Binding a bacterial DUF1830 domain with a nanobody

The site on this bacterial DUF1830 domain-containing protein mixes acidic side chains with aromatic and aliphatic ones, spread over strands, helices and loops. A partner has to cover the nonpolar patches without stranding the neighboring charges away from water. The binder here is a 117-residue nanobody.

Target sequence: MISSFELWLETEEYETDLDVTDPCDNFCSIAVTLADGRRYAMNVWTFNFLPLARYDDNYDIREGQEPAKYVLPPDLFVERLDRATLETVIVDLLAKNLMNPNWLCQPD

Starting nanobody: QVQLQESGGGLVQPGGSLRLSCAASGFTSSINTMRWYRQAPGEEREFVAFIIVRYGITNYADSVKGRFTISRDNGKNTLYLQMNSLKPEDTAVYFCVAVDFNARPSWGQGTQVTVSS

Here is the predicted structure of the unmutated complex.
């Protein structure tokens, strides 16, 4: 059950900057492929990214940039964008039949 | 099925500037995010900057924050990386990457930036 899917995690495609506290703590695309070949794609944010998403990430946001009046949400909020956290979340979503059909990729 | 072509690389002295371009073609309406990565010889690929295309939300690696600016032009499907105050440490092949709404990446071929006296 636990290993019945394959997880692709965008943040695993690159080495992070040495001084970045957690560059993947904000936003990531993920894909979940089930054993039967169904593939789900999701935009995932951390909860901490939401207040930041209202601003352009220019170097000095403290210089009075006005926040956006609205933010369109991601598919999923999670605590952290690491593999262990996401695998736990995906297991729970699958167990509760909460995988959104709108996340399902169309066949090529 | 997005094709990416980088350009604008070259040789520049420390403190100089370059502007990289990444022209996207194909199913460009499917693009969710675009990123710049870089890779120096013998090193692993390093994140530089990204943009969430629909909203213009950007993020930068700390090593380039304040010196580099990622942007897109309207209607031309071209991503830019304005690089100012260049240092020898910025020497690398710079790659443009697009990730579509199906979480499928497409990579460009890369453009060389060399910062040297």

Structures and outcomes alike are computed, with the effect of each substitution inferred from a modelled interface and never measured. Residues are numbered sequentially along each chain, without an antibody numbering scheme. Every candidate is built on and compared with the reference, the best design up to that point. Substituted positions always belong to the binder.

1. Changing Y to F at position 55, in CDR2, makes the modelled interaction weaker. The tyrosine rests against target L72, and although phenylalanine keeps the ring, the complex can no longer be placed reliably. The hydroxyl may matter here, but the contacts do not show how.

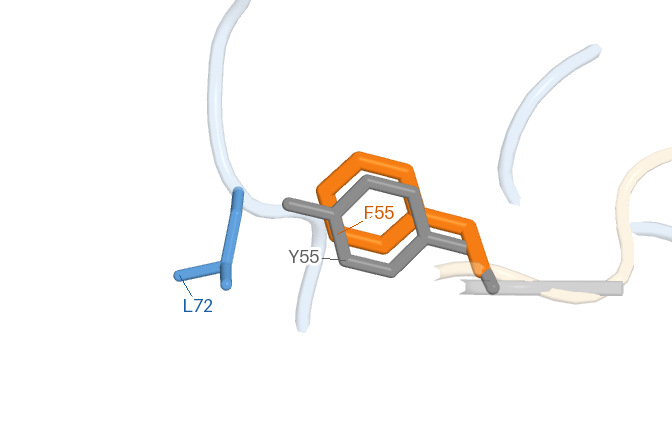
Y to F at position 55 is overlaid on the earlier pose near target L72, with the old side chain gray, the new one orange and target residues blue. These views use one predicted model apiece and draw its polar contacts as dashes; only those that persist from model to model count as bonds in the text.

2. This candidate combines R to I at position 35 (CDR1), Y to E at 55 and N to D at 59 (CDR2), and R to K at 104 (CDR3). It comes out far behind in the prediction, with no dependable binding geometry. Isoleucine cannot reproduce the salt bridge from binder R35 to target E10, and two new carboxylates confront an acidic protein. Lysine keeps the charge that pairs with target D108. The blame cannot be apportioned.

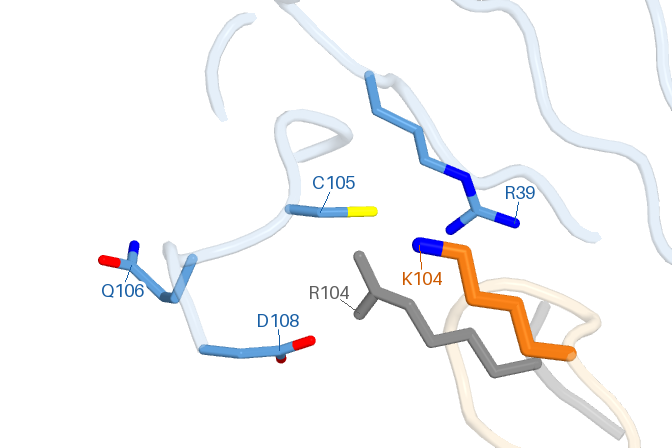
R to K at position 104 is overlaid on the earlier pose beside target R39, C105, Q106 and D108.

3. Y to W at position 55, T to I at 58 and N to G at 59, all in CDR2, join A to G at 103 in CDR3. The set is computed to be strongly unfavorable, and its placement is uncertain. Isoleucine lacks the hydroxyl with which binder T58 bonds to the backbone of target D57, while glycine lacks the methyl that binder A103 sets against target W8 and A31. Two new glycines may also loosen the loops.

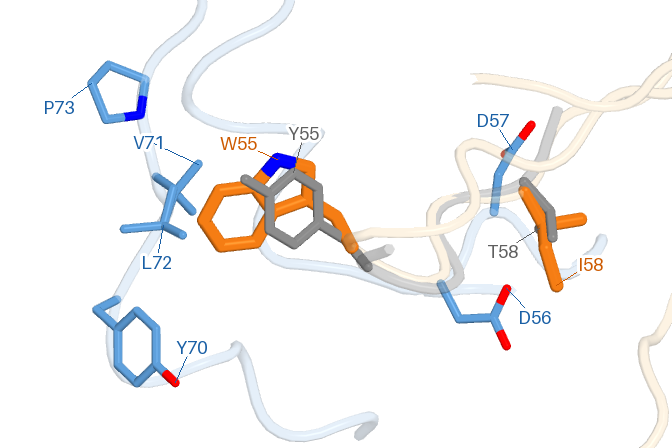
Y to W at position 55 and T to I at 58 are overlaid on the earlier pose among target D56, D57 and Y70 to P73.

4. A to L at position 103, made alone, is expected to reduce affinity sharply. The alanine sits against target strand residues W8 and A31 while its backbone hydrogen-bonds to target R39. With leucine, no convincing complex emerges. A plausible reading is that the larger side chain does not fit where the main chain approaches so closely.

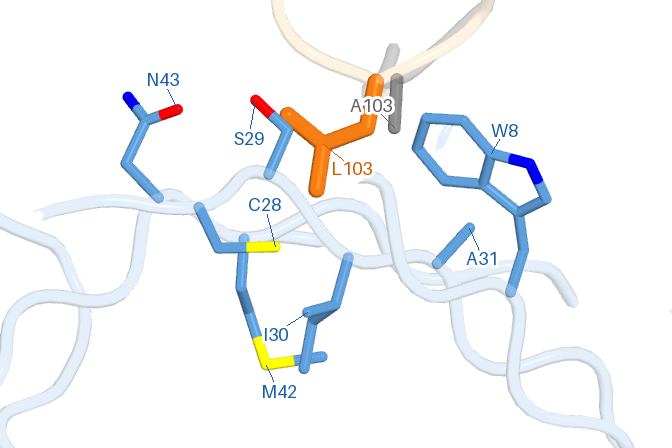
A to L at position 103 is overlaid on the earlier pose near target W8, A31 and neighboring residues.

5. With N to K at position 59, in CDR2, the modelled interaction gets stronger. Asparagine only grazes target N26 and D57, whereas lysine reaches far enough to donate a hydrogen bond to the backbone of target D25. A long, positive side chain appears well suited to these acidic loops. This candidate becomes the reference.

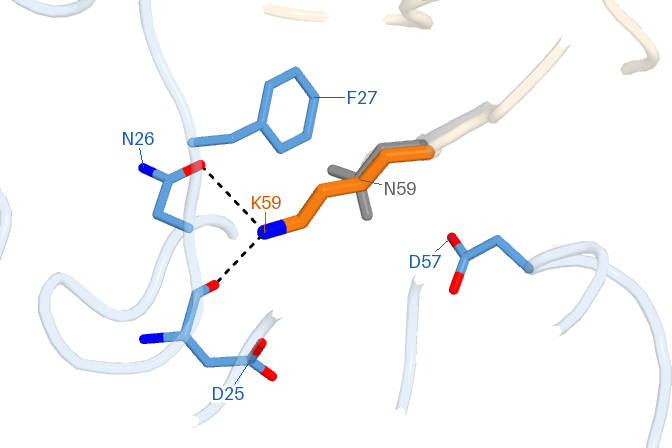
N to K at position 59 is shown with target D25, N26, F27 and D57.

6. N to M at position 32, in CDR1, together with R to K at 104, in CDR3, is expected to hurt considerably. The binder finds no well-defined position on the target. Methionine cannot replace the hydrogen bond from binder N32 to target N43, and lysine leaves a positive charge near target R39, as arginine does. Neither substitution is separated from the other.

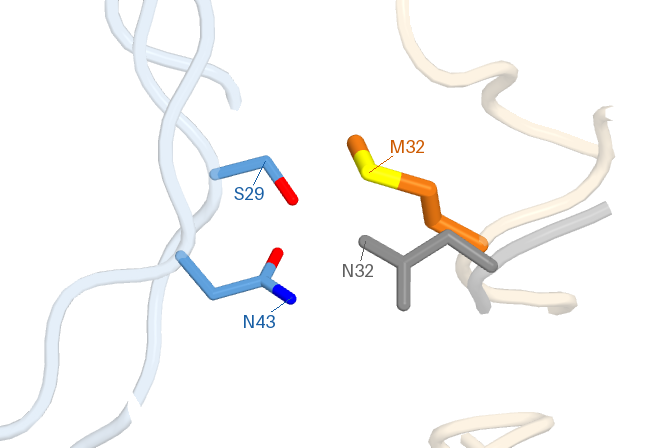
N to M at position 32 is shown with target S29 and N43.

7. Y to F at position 55 returns, now alongside binder K59, and comes out behind in the prediction. In this reference the tyrosine both lies against target L72 and hydrogen-bonds to its backbone. Phenylalanine preserves only the nonpolar contact, which suggests that a ring at this spot benefits from a polar tip.

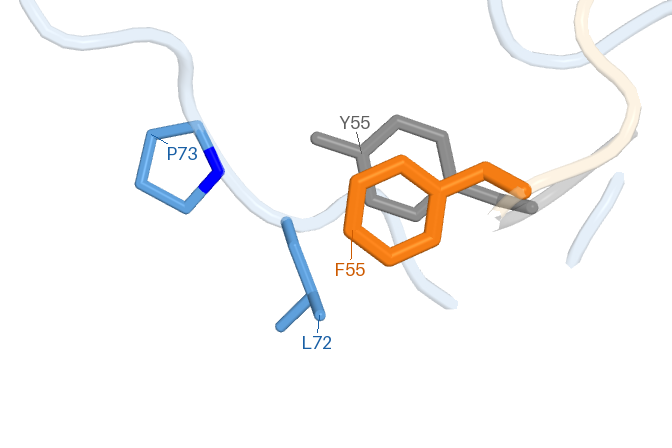
Y to F at position 55 is shown beside target L72 and P73.

8. The pairing of T to V at position 58 (CDR2) with P to I at 105 (CDR3) is computed to be favorable. Threonine by now only brushes target D56 and D57, while valine settles against target N58 and Y59. Proline touches target W8 alone, but isoleucine also reaches target E13 and Y14. The added nonpolar contact presumably outweighs the loss of packing between binder R35 and target E10, though either substitution could supply the gain. Both enter the reference.

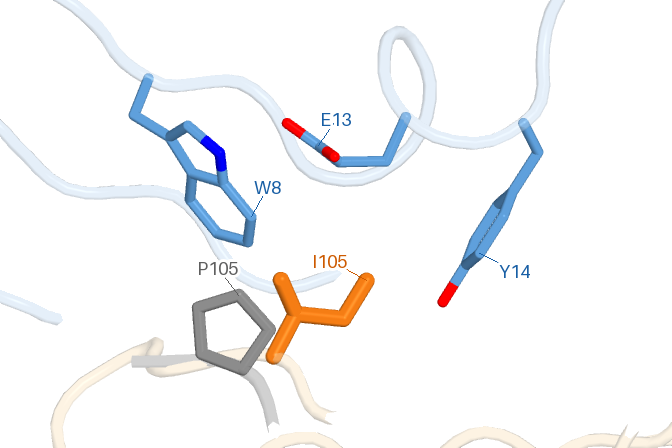
P to I at position 105 is shown with target W8, E13 and Y14.

9. N to S at position 32 (CDR1) and V to P at 99 (CDR3) make the modelled interaction much weaker. The local contacts do not explain this: serine keeps the hydrogen bonds to target S29 and N43, and proline still meets target E10. Farther along CDR3, binder F101 gains contact with target A41, binder N102 leaves target C105, and the backbone of binder A103 switches its hydrogen bond from target R39 to W8. Proline may be forcing the loop into a less suitable shape.

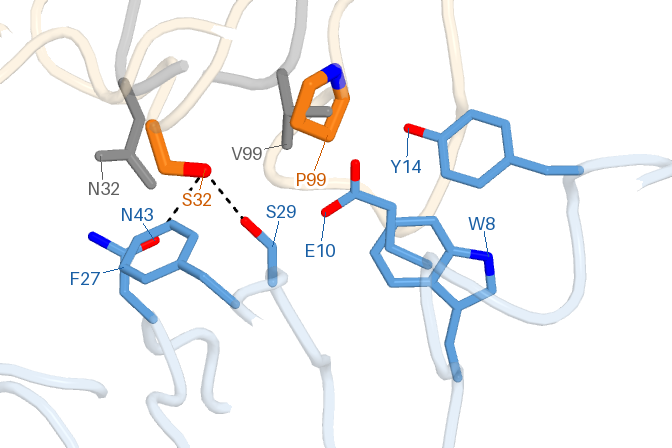
N to S at position 32 and V to P at 99 are shown with target W8, E10, Y14, F27, S29 and N43.

10. Four substitutions arrive together: V to N at position 53 and Y to D at 55 in CDR2, and F to N at 101 and N to D at 102 in CDR3. They are expected to enhance affinity. The substituted sites offer little explanation. Position 53 has no lasting contact either way, 101 still skims target A41, and 102 keeps its backbone bond to target R39 and its contact with target C105, though aspartate could complement that arginine's charge. Position 55 actually gives up packing on target W45, Y70 and V71 and its bond to target L72, so tyrosine is dispensable in this combination. The visible gains lie elsewhere, as binder R35 meets target F27 and binder F47 and F50 meet target C24. All four are carried into the reference.

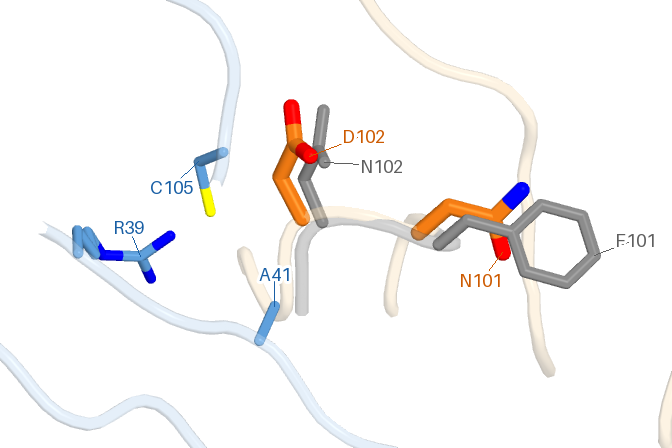
N to D at position 102 and F to N at 101 are shown with target R39, A41 and C105.

11. In CDR1, N to D at position 32 and R to I at 35 are computed to be highly unfavorable, leaving the docking unresolved. In the reference, binder R35 forms a salt bridge with target E10, lies against target Y14 and F27, and hydrogen-bonds to Y14 and to the backbone of target C24 and F27. Isoleucine can supply none of the polar links. Aspartate, meanwhile, removes the amide donor that faces target S29 and N43.

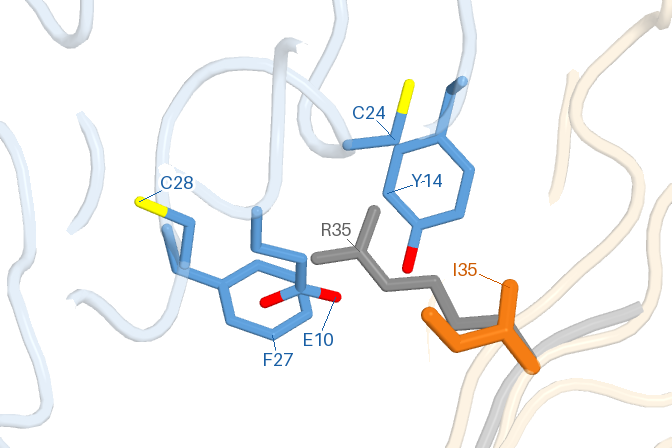
R to I at position 35 is overlaid on the earlier pose among target E10, Y14, C24, F27 and C28.

12. A candidate with R to L at position 35 (CDR1) and V to W at 97 (CDR3) falls far behind in the prediction. No trustworthy arrangement of the chains is found. Leucine removes the arginine's charge and donors, and tryptophan adds bulk where valine already touches target Y14. Either could disturb the fit around that tyrosine.

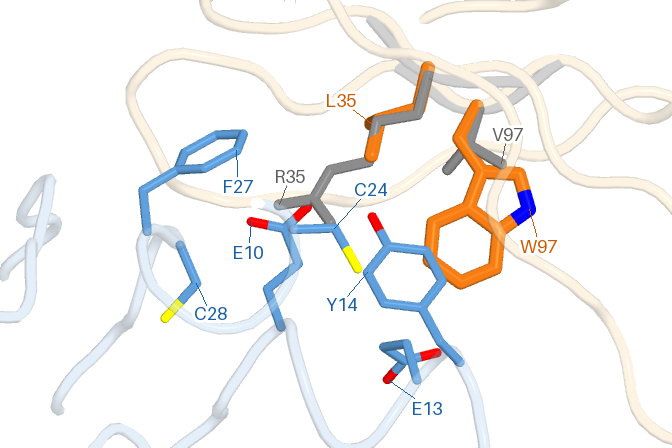
R to L at position 35 and V to W at 97 are overlaid on the earlier pose near target E10, E13, Y14, C24 and F27.

13. N to L at position 32 (CDR1), F to L at 50 and I to H at 52 (CDR2), and D to L at 102 (CDR3) are expected to reduce affinity greatly. The binder shifts on the target. Position 32 trades its hydrogen bonds for nonpolar contact with target W8, S29 and A41, and 102 loses its backbone bond to target R39. Positions 50 and 52 both leave target F49, while binder R35 parts from target F27. New contacts, including a hydrogen bond from the histidine to target E10, apparently do not compensate.

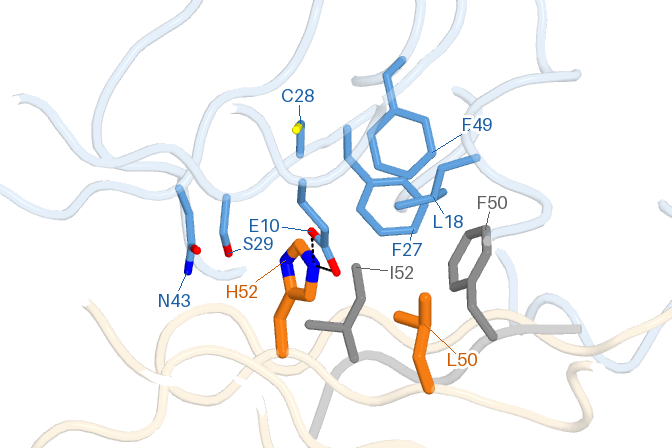
I to H at position 52 and F to L at 50 are shown with target E10, L18, F27, F49 and nearby residues.

14. The modelled interaction gets weaker with F to I at position 50, in CDR2. Phenylalanine spans target P23, C24, F27 and F49, whereas isoleucine reaches only F27. Binder R35 also loses its hold on target F27, despite new framework contacts with target D22 and P23. The flat ring probably both fills this nonpolar patch and helps seat its neighbors.

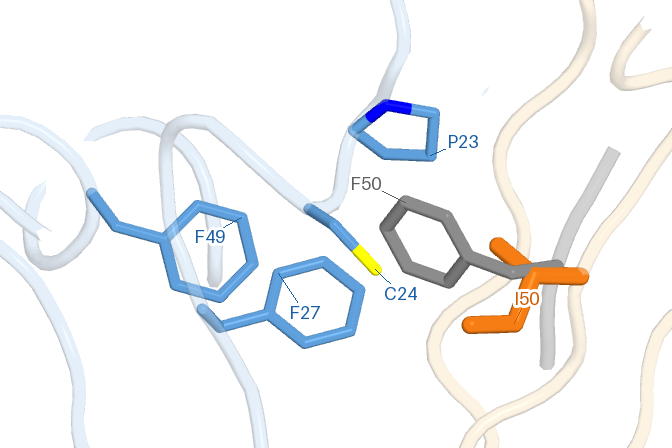
F to I at position 50 is shown with target P23, C24, F27 and F49.

15. T to Y at position 33, in CDR1, leaves the predicted affinity essentially unchanged. Tyrosine keeps the contact with target F27 and adds hydrogen bonds to target E10 and S29. However, binder N32 loses its own bond to target S29, and binder Y60 its packing on target N58. Gains and losses seem to cancel, and the reference retains threonine.

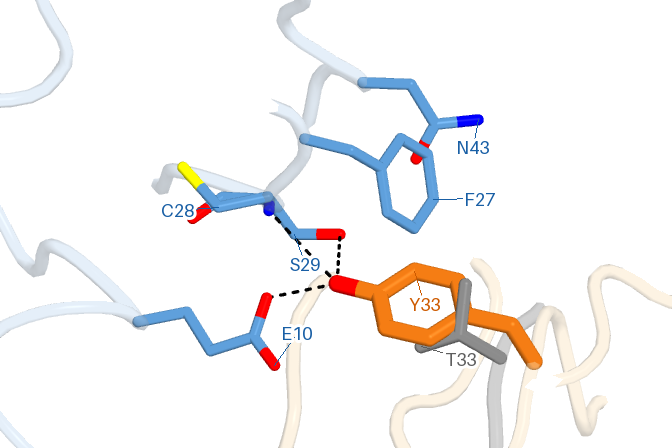
T to Y at position 33 is shown with target E10, F27, C28, S29 and N43.

16. Introducing R to Y at position 35 (CDR1) with F to W at 50 (CDR2) is expected to hurt badly. Tyrosine hydrogen-bonds to target E10 but has no charge to pair with it, and misses the arginine's other partners. Tryptophan keeps target F27 and F49 yet loses P23 and C24, and binder K59 slips off target P23 and L52. Aromatic bulk appears a poor exchange for the reference's fit.

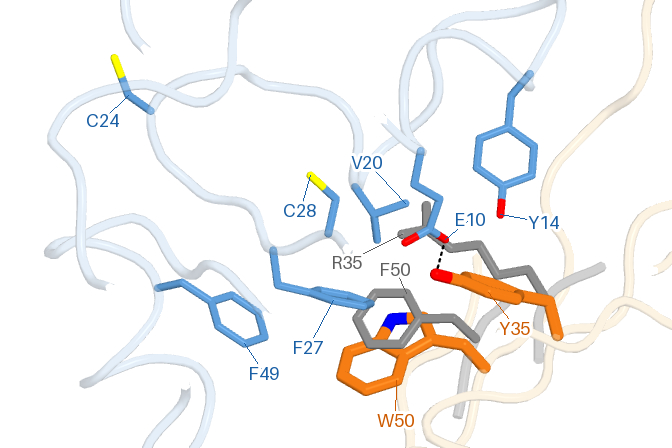
R to Y at position 35 and F to W at 50 are shown with target E10, Y14, C24, F27, F49 and nearby residues.

17. On its own, R to V at position 35 is computed to be very unfavorable, and the complex loses any clear geometry. Valine is too short and too nonpolar to link target E10, Y14 and the backbone at C24 and F27. This isolates a cost of removing the arginine, which probably contributes to the earlier losses at this position too.

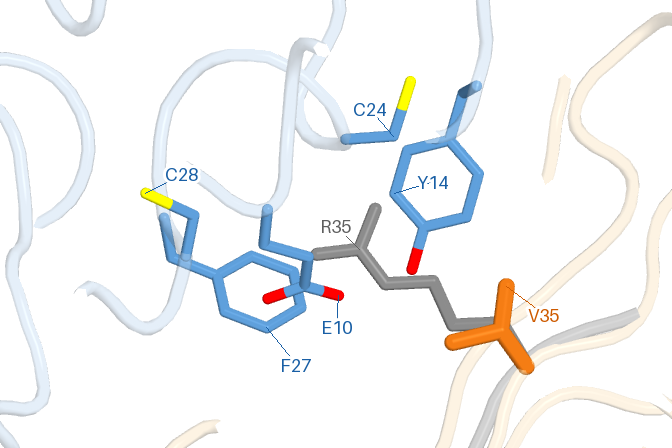
R to V at position 35 is overlaid on the earlier pose among target E10, Y14, C24, F27 and C28.

18. V to T at position 58 and K to N at 59 (CDR2), with V to L at 99 and D to N at 102 (CDR3), make the modelled interaction far weaker. Three of these restore starting residues. In the reference, the lysine forms a salt bridge with target D57, bonds to the backbone of target L52 and Y55, and lies along target P23 and L52. Asparagine keeps none of this, and threonine loses the valine's main-chain bond to target D57. Leucine moves from target E10 to W8 and S29, while position 102 retains its contacts. The CDR2 losses are the likeliest cause, though not an isolated one.

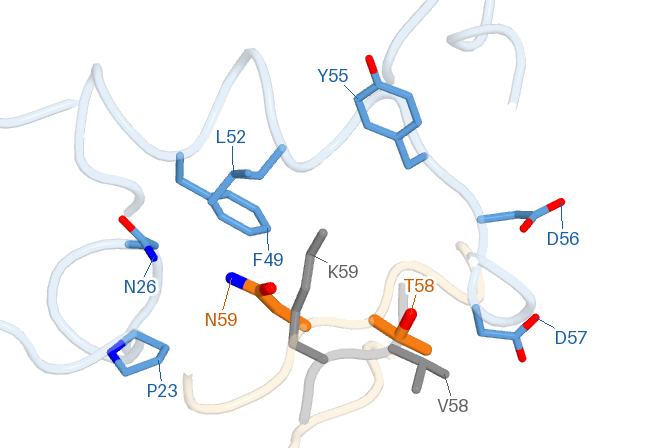
K to N at position 59 and V to T at 58 are shown with target P23, N26, F49, L52 and Y55 to D57.

19. R to V at position 35 (CDR1) combined with F to V at 50 (CDR2) comes out behind in the prediction. The first valine scarcely reaches target E10 and Y14, and the second keeps only target F27 of the ring's partners. Binder E44 also ends up beside the like-charged target E15. The contacts do not explain why the penalty is milder than for the position 35 substitution alone.

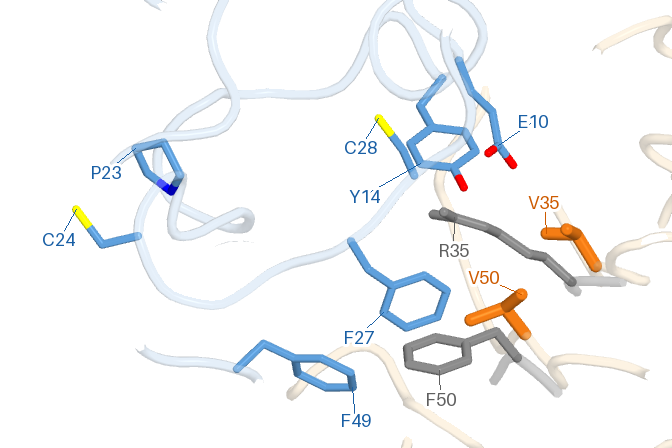
R to V at position 35 and F to V at 50 are shown with target E10, Y14, P23, C24, F27, C28 and F49.

The best design overall is candidate 10, which has a confidently modelled interface and is predicted to bind far better than the starting nanobody. It carries V to N at position 53, Y to D at 55, T to V at 58, N to K at 59, F to N at 101, N to D at 102 and P to I at 105.

Final nanobody: QVQLQESGGGLVQPGGSLRLSCAASGFTSSINTMRWYRQAPGEEREFVAFIINRDGIVKYADSVKGRFTISRDNGKNTLYLQMNSLKPEDTAVYFCVAVDNDARISWGQGTQVTVSS

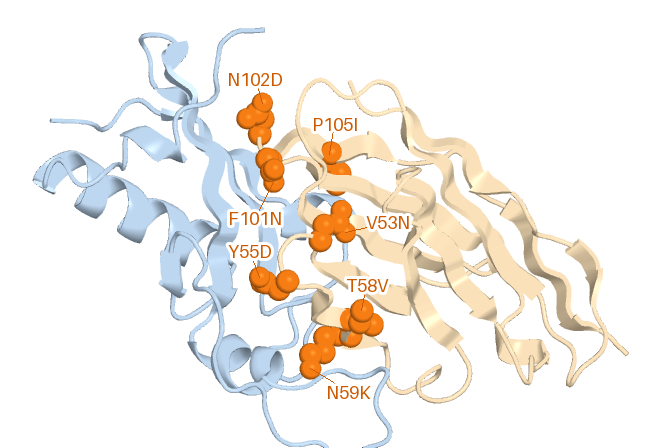
The whole final complex is shown with the target pale blue, the binder pale orange and side chains that differ from the start as orange spheres.

The predictions favor long, positive side chains where the target offers a carboxylate beside backbone carbonyls: binder R35 at target E10, and binder K59 at target D57. They favor phenylalanine at binder position 50, covering target P23, C24, F27 and F49, and a small residue at 103, where alanine fits against target W8 and the main chain bonds to target R39. These positions have the support of single substitutions.

Evidence from combined substitutions also favors branched nonpolar residues at binder positions 58 and 105, against target N58 and the target's W8 and Y14 patch respectively, and a neutral hydrogen-bonding residue such as asparagine at 32, facing target S29 and N43. Binder position 33 tolerates threonine or tyrosine, and 55 accepts aspartate in the final combination, although phenylalanine there is computed to be worse than tyrosine. The modelled results argue against replacing binder R35 with an uncharged residue, trading the ring at 50 for an aliphatic group, enlarging 103 and, less certainly, placing proline at 99.